Mutating a minibinder against a DUF4367 domain

Target, a DUF4367 domain-containing protein from Bacillaceae: MAKEIKYNHNSITISEIKEKVDFTVLTPQKISDDWTLDTKIKPWVMLHYMDSNDTKLLVAIHLRKGFPLSDDDFPYRQQVDINGNKGYFQEWEKSGEVDKSGDIITGGLLNWIQDGTSVEMNSFRLSKEQMLEIARSMK

Starting binder, 65 residues: QDYEVVEIKIESKDPNVKRLRNFILSLAEEQVDPDEDTQTVDVTIYRADGSILATATVTFERVEQ

Computed backbone of the complex, before any changes:
Amino acid sequence: MAKEIKYNHNSITISEIKEKVDFTVLTPQKISDDWTLDTKIKPWVMLHYMDSNDTKLLVAIHLRKGFPLSDDDFPYRQQVDINGNKGYFQEWEKSGEVDKSGDIITGGLLNWIQDGTSVEMNSFRLSKEQMLEIARSMK
Amino acid sequence: QDYEVVEIKIESKDPNVKRLRNFILSLAEEQVDPDEDTQTVDVTIYRADGSILATATVTFERVEQ
């Protein structure tokens, strides 16, 4: 069975979102069990993963019907592979902090298209590697 | 109640912050007061160390249906 999702009590569920949109609703499969999900459907689908106390935004995933990405929209960023799709990653300015694994906490902005869905993932609190792990788990 | 964004002002020393337009809008919309036809919402974006990455103001106007 799928992992249980802890929703904010004001959120609609992933299943409800899937019923209301005309594109594939991709969701991350590698999310910490103690993260809480806050969702919105307008103006686009927003999956905001919060810490266990529902106070700090850890990663925001925005979904909308896909459009081709252009290199001109993403100057000065790294190209990465997300499940065979070209992604564009840009680090935010480094804060100098490290997580418990010794990885620098930089956060970043990651954009790609998968299965006809445009995904924009933003974090100020995760490392690049943590963001890519989550992105590569989307289905 | 549907609202249209009529103005967004983003201030940051990081020139790439304008790419956060959609994220900033998502935060601002959470603060929209449904009883106001026109309103301006302030958003502050923090780095992991607590310093300010950006500030923004977003002006919303209720759309006629």

The site combines target strands, bearing Lys40, Met46, Ala60, Gln90 and Glu120, with loops bearing Trp44, Leu57, Trp92, Glu93 and Phe124. The binder meets it with a helix and nearby loop and strand residues. All structures and outcomes here are model predictions, and experiments might show different effects.

Every mutation is in the binder. Each mutant is made from, and compared with, the incumbent, meaning the best design so far.

1. Problem: How does the starting design respond to N16D/R47Q, both in loops? Solution: Predicted binding is reduced, and the mutant has no reliable pose. Binder Asn16 originally rests against target Gln90, and binder Arg47 forms a salt bridge with target Glu93. Removing a positive charge and adding a negative one plausibly suits this acidic neighbourhood poorly.

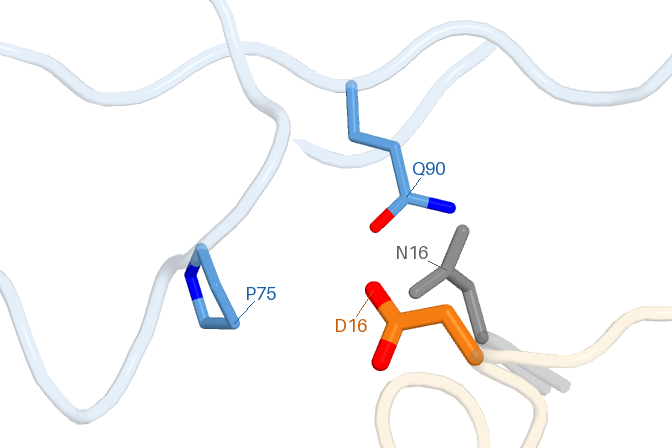
N16D overlaid on the earlier pose near target Pro75 and Gln90, with the old side chain gray, the new one orange and target residues blue. Each close-up shows one of several predicted models, with close polar atoms joined by dashes; the text follows the consensus of the predictions, so the two can differ.

2. Problem: What follows from R19G/E29Y, both in the helix? Solution: This mutant ranks better and becomes the incumbent. Binder Arg19 hydrogen-bonds to the backbone of target Asp73 and packs against target Phe74 and Leu109, but lies near the like-charged target Arg77. Glycine gives up that bond and packing, perhaps relieving repulsion and crowding. The binder's Tyr29 lays its ring on target Pro43, which glutamate only grazed, and its Asn22 gains a hydrogen bond to target Glu120. Either mutation could be responsible.

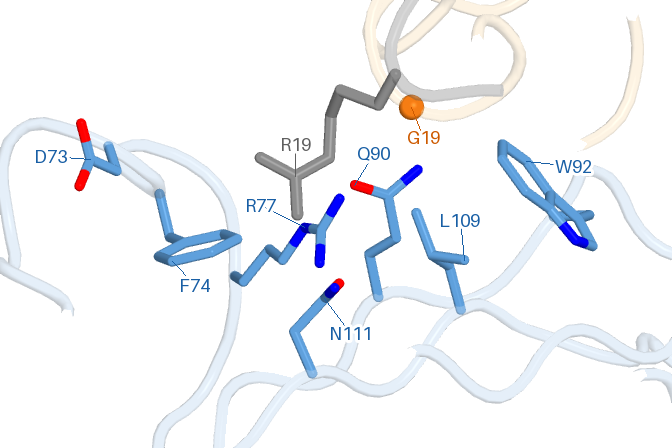
R19G with target Asp73, Phe74, Arg77, Trp92 and Leu109.

3. Problem: How does G19Y/A48S, in the helix and a loop, compare? Solution: It comes out behind in the prediction. Despite its size, binder Tyr19 only brushes the target. Binder Ser48 adds hydrogen bonds to target Ser95 and Glu97, but the binder loses its Asn22 bond to target Glu120 and its Glu30 salt bridge to target Lys40. The bulky ring may displace the helix.

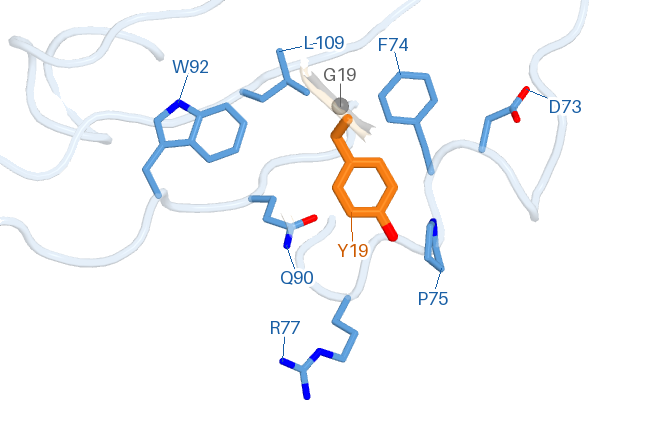
G19Y with target Asp73, Pro75, Gln90 and Leu109.

4. Problem: What do the conservative mutations L25I/R47K do? Solution: Predicted binding is improved, and both are kept. Binder Ile25 packs against target Trp44, as leucine did. Binder Lys47 preserves the salt bridge to target Glu93 and also reaches target Ser95. The binder's Tyr29 and Ala48 gain packing on target Lys42 and Ile105, respectively, suggesting a better fit with the same chemistry.

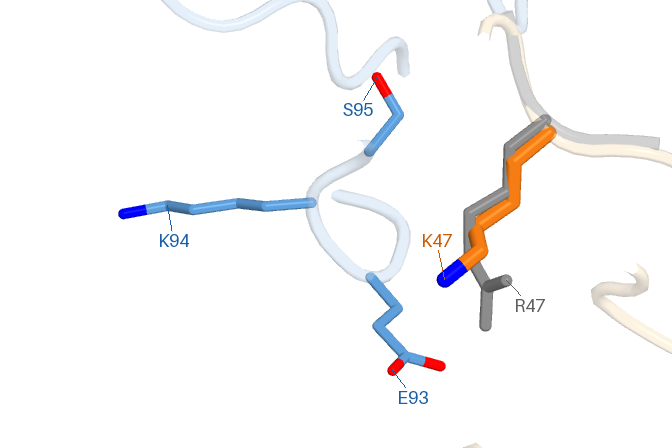
R47K with target Glu93, Lys94 and Ser95.

5. Problem: What is the effect of I25M/D49N, in the helix and a loop? Solution: The pair is expected to reduce affinity. Flexible Met25 in the binder scarcely reaches target Trp44, where isoleucine packed. Binder Asn49 moves its backbone hydrogen bond from target Gly96 to Ser95, and binder Ala48 loses target Ile105. Looser packing is a plausible cause.

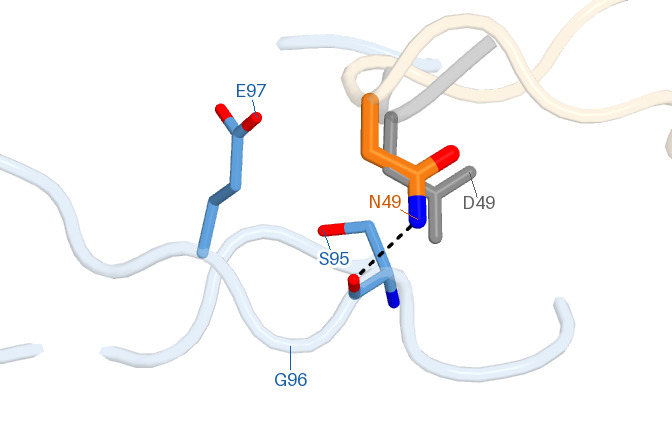
D49N with target Ser95, Gly96 and Glu97.

6. Problem: How does the single helix mutation V17A fare? Solution: It ranks better and is carried forward. Neither valine nor alanine makes lasting contact with the target, although binder Asp14 now packs against target Glu93. Alanine favors helices more than valine does, so the benefit may be indirect.

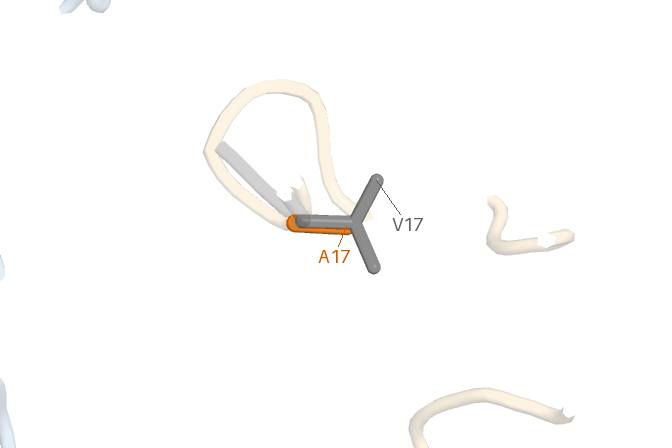
V17A, with no target residue close enough to draw.

7. Problem: What about E61R/E64P, near the binder's C-terminus? Solution: Predicted binding is essentially unchanged, so the incumbent stays. Neither position engages the target before or after, which probably explains why even a charge reversal matters little.

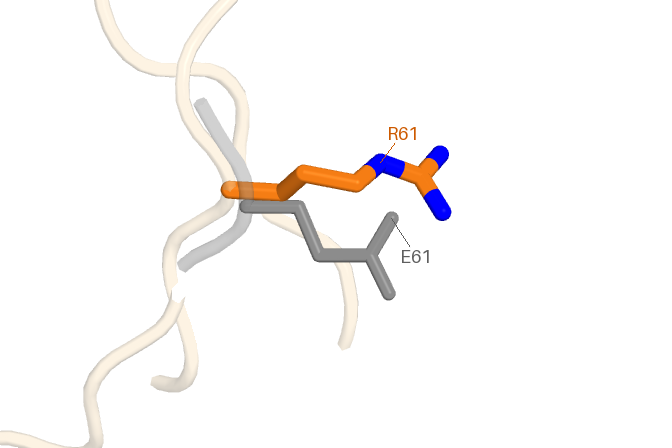
E61R, with no target residue within drawing range.

8. Problem: What happens with three leucines, K18L/N22L/A48L? Solution: The mutant ranks far worse. Binder Asn22 hydrogen-bonds to target Arg64 and Glu120; leucine still packs there but cannot satisfy either charged group. Binder Leu48 trades target Ile105 for neighbours including the polar Ser95 and Glu97, while position 18 stays off the interface. The lost hydrogen bonds are a likely cost, though not isolated here.

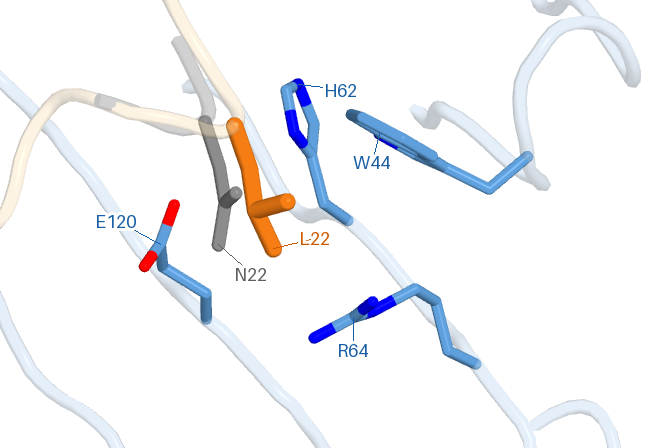
N22L with target Trp44, His62, Arg64 and Glu120.

9. Problem: How does D14Y/N16F/N22I, spanning a loop and the helix, perform? Solution: Predicted binding is sharply reduced. Binder Tyr14 loses aspartate's hydrogen bond to the backbone of target Glu93. Binder Phe16 adds packing on target Trp92 but loses the backbone bond to target Gln90. Binder Ile22 cannot hydrogen-bond to target Arg64 or Glu120. Added hydrophobic surface apparently fails to replace these polar links.

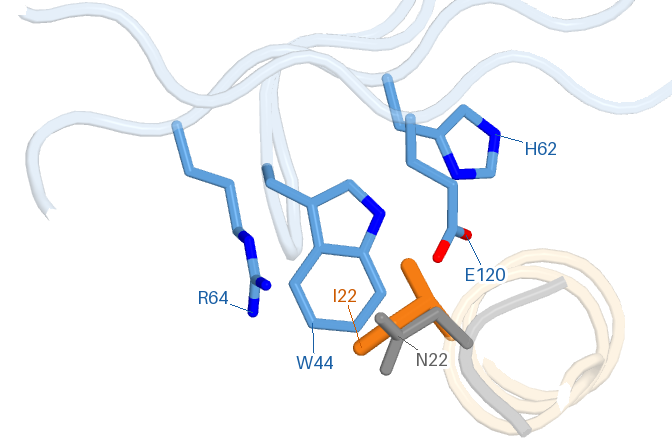
N22I with target Trp44, His62, Arg64 and Glu120.

10. Problem: Where does S12G/E61R, in a loop and a strand, rank? Solution: It comes out about level in the prediction and is not adopted. Both positions remain clear of the target, consistent with the earlier indifference to E61R.

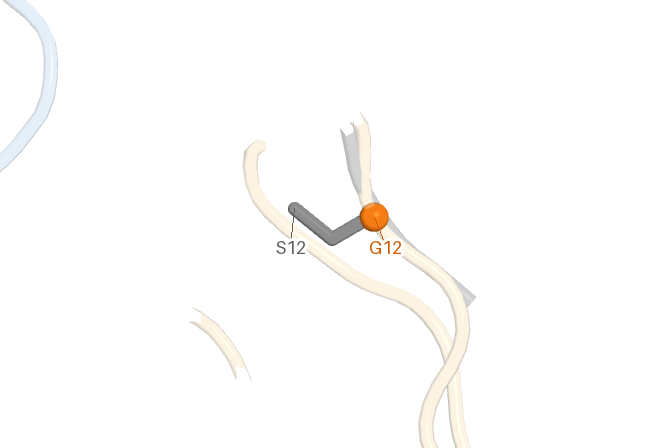
S12G, with no target residue near enough to show.

11. Problem: What results from the loop mutations P15I/A48F? Solution: They are expected to reduce affinity greatly. Binder Ile15 gains target Tyr76, and binder Phe48 adds target Glu97 to alanine's partners, Ile105 and Arg125. However, the binder's Lys47 and Asp49 lose their hydrogen bonds to the backbone of target Lys94 and Gly96. The large ring may push these loops apart, and losing proline may loosen the approach to the helix.

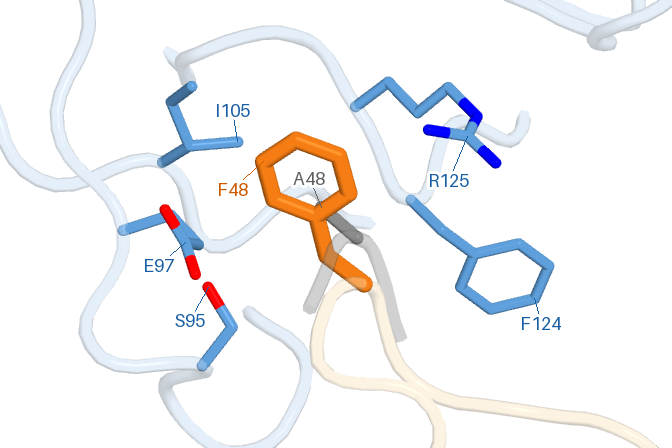
A48F with target Glu97, Ile105 and Arg125.

12. Problem: How does L27Q/E36K/E64P, in the helix and two loops, compare? Solution: It comes out ahead in the prediction, and all three mutations join the incumbent. Binder Gln27 just grazes target His48, while positions 36 and 64 remain away from the target. The contacts do not explain the gain.

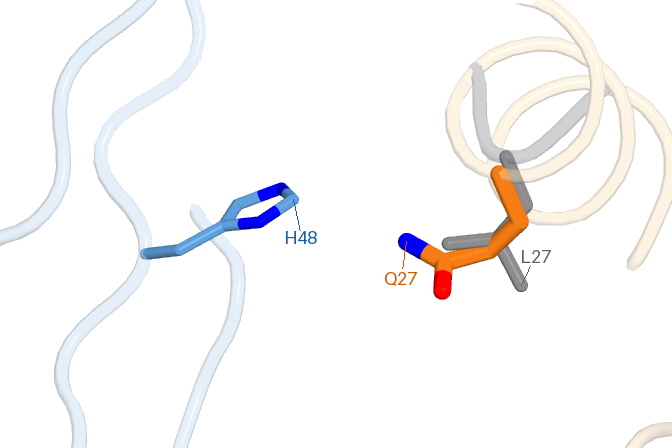
L27Q with target His48.

13. Problem: What does E30K/I45F, in the helix and a strand, do? Solution: This mutant ranks worse. Binder Lys30 exchanges glutamate's salt bridge to target Lys40 for one to target Asp38, and hydrogen-bonds to target His48. Binder Phe45 retains isoleucine's contact with target Phe124. Meanwhile binder Phe23 leaves target Leu57 and Phe124 for other neighbours, suggesting that the helix shifts to a less favorable seat.

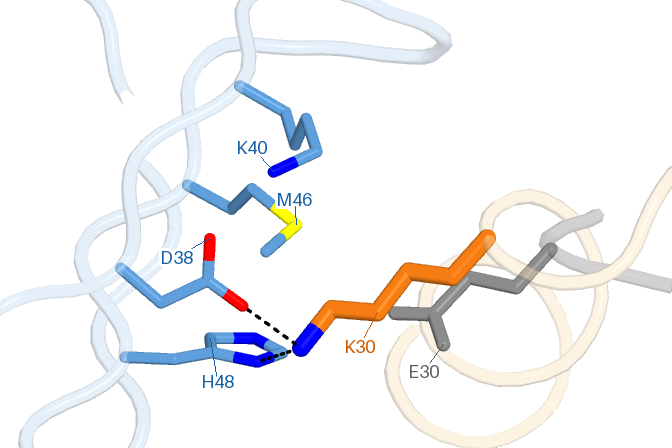
E30K with target Asp38, Lys40, Met46 and His48.

14. Problem: How do two tyrosines, F23Y/L53Y, fare in the helix and a strand? Solution: Predicted binding is greatly reduced. Binder Tyr23 keeps target Leu57 and Ala60 but exchanges Phe124 for His62. Binder Tyr53 contacts target Trp92 and Phe124, as leucine did. Extra bulk and hydroxyl groups may fit poorly in this hydrophobic patch.

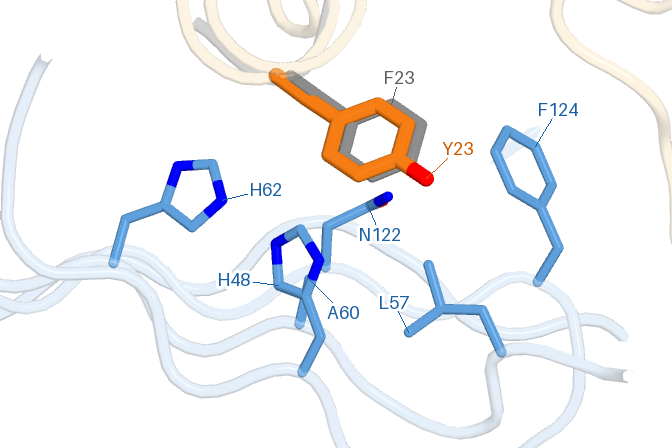
F23Y with target Leu57, Ala60, His62 and Phe124.

15. Problem: What follows from replacing two asparagines in N16T/N22W? Solution: The mutant falls far behind in the prediction. Binder Thr16 still hydrogen-bonds to target Gln90, but binder Trp22 packs against target Trp44, Arg64 and Glu120 without asparagine's hydrogen bonds. Together with the leucine and isoleucine mutants, this suggests that packing alone is insufficient at position 22.

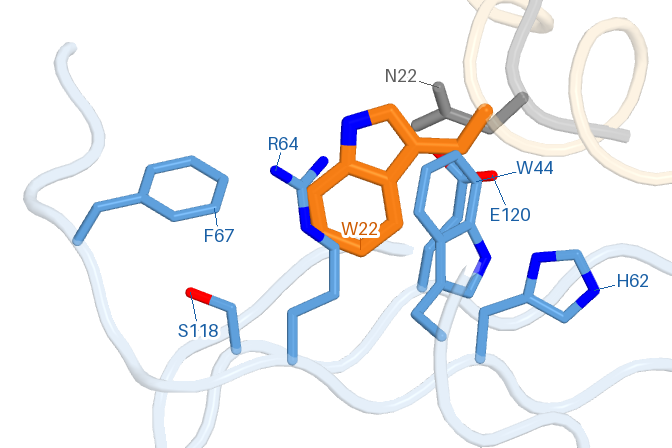
N22W with target Trp44, Arg64 and Glu120.

16. Problem: What is the effect of D14Y/L53E, in a loop and a strand? Solution: Predicted binding is reduced. Binder Glu53 loses leucine's packing on target Trp92 and puts a charge beside target Phe124, probably an unfavorable setting. Binder Tyr14 avoids aspartate's like-charge encounter with target Glu93 but forfeits the hydrogen bond to its backbone. Binder Lys47 also loses its salt bridge.

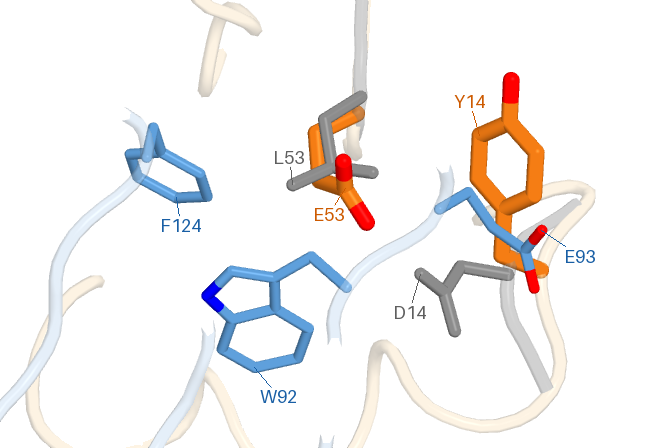
L53E and D14Y with target Trp92, Glu93 and Phe124.

17. Problem: How does G19A/Y29E/K47M, in the helix and a loop, rank? Solution: It ranks much worse. Binder Ala19 gains packing on target Phe74 and Trp92, but binder Glu29 gives up tyrosine's packing on target Lys42 and Pro43. Uncharged Met47 in the binder loses both the salt bridge to target Glu93 and the bond to the target's Lys94 backbone. These losses could explain the drop, leaving alanine's own effect uncertain.

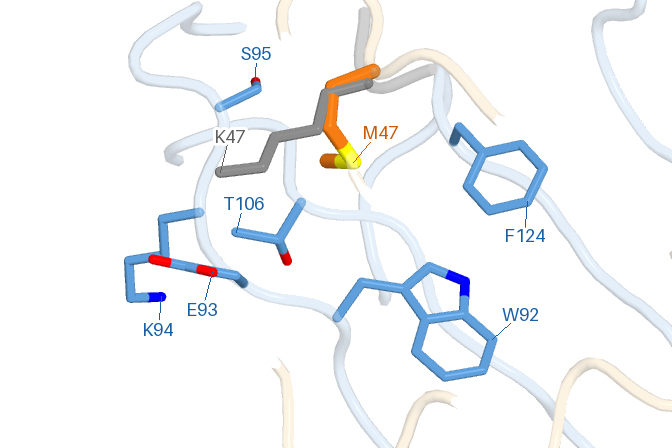
K47M with target Glu93, Lys94 and Ser95.

18. Problem: What happens to the helix mutant L20I/F23W/Y29R? Solution: Predicted binding is severely reduced, with no dependable pose. In the incumbent, binder Leu20 and Phe23 cover the patch around target Phe124. Altered branching and a larger ring may spoil that fit, while binder Arg29 could repel target Lys42.

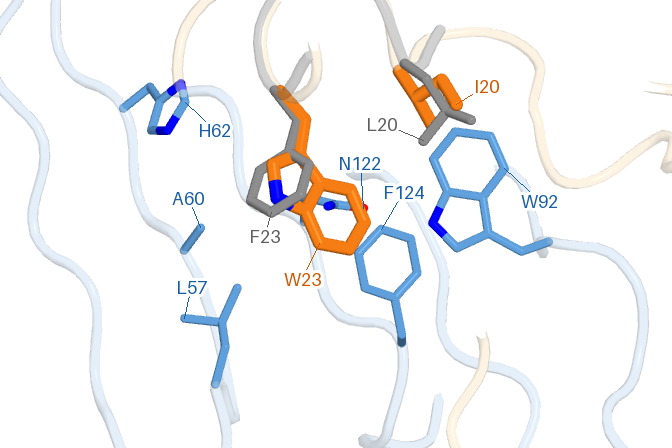
F23W and L20I overlaid on the earlier pose, with target Leu57, Ala60, Trp92 and Phe124.

19. Problem: What does L20E/I25L, also in the helix, do? Solution: It ranks far worse, and its placement on the target is uncertain. Leucine at binder position 25 packed against target Trp44 in earlier designs, so suspicion falls on binder Glu20, which replaces a hydrophobic contact to target Trp92 and Phe124 with a charge.

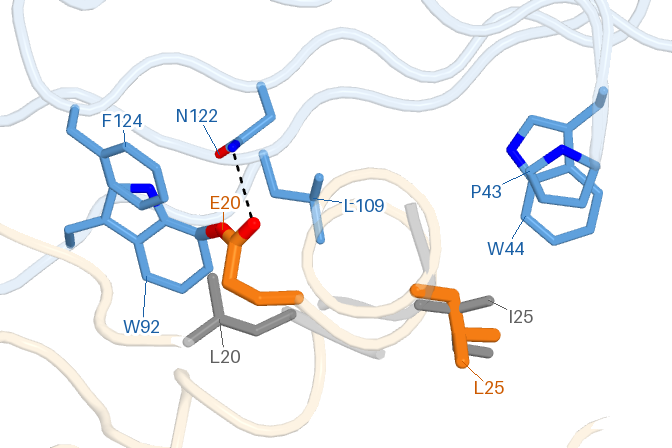
L20E and I25L with target Trp44, Trp92 and Phe124.

The best design overall is mutant 12, carrying V17A/R19G/L25I/L27Q/E29Y/E36K/R47K/E64P. It ranks far better than the start, with a confidently predicted interface.

Final sequence: QDYEVVEIKIESKDPNAKGLRNFIISQAYEQVDPDKDTQTVDVTIYKADGSILATATVTFERVPQ

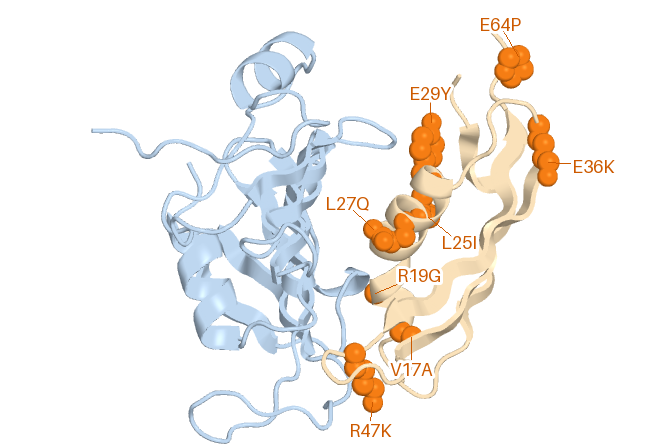
The final complex, with the target pale blue, the binder pale orange and side chains that differ from the start as orange spheres.

Most mutations were tested in groups, so preferences at individual positions are inferences. The predictions favor a hydrophobic centre, with binder Leu20, Phe23, Ile45 and Leu53 covering target Phe124 and its neighbours Trp92, Leu57 and Ala60. Along the helix, they favor binder Ile25 on target Trp44 and an aromatic residue at 29 against target Lys42 and Pro43.

Around that centre, they favor matched polar groups: binder Asn22 bonding to target Arg64 and Glu120, an acid at 30 for target Lys40, and a positive side chain at 47 for target Glu93. The binder's Asp14, Asn16 and Asp49 supply further hydrogen bonds, and small residues appear to suit positions 17, 19 and 48. The predictions disfavor charge at 20 or 53, larger rings at 23, hydrophobic replacements at 22, bulk at 48 and loss of the positive charge at 47.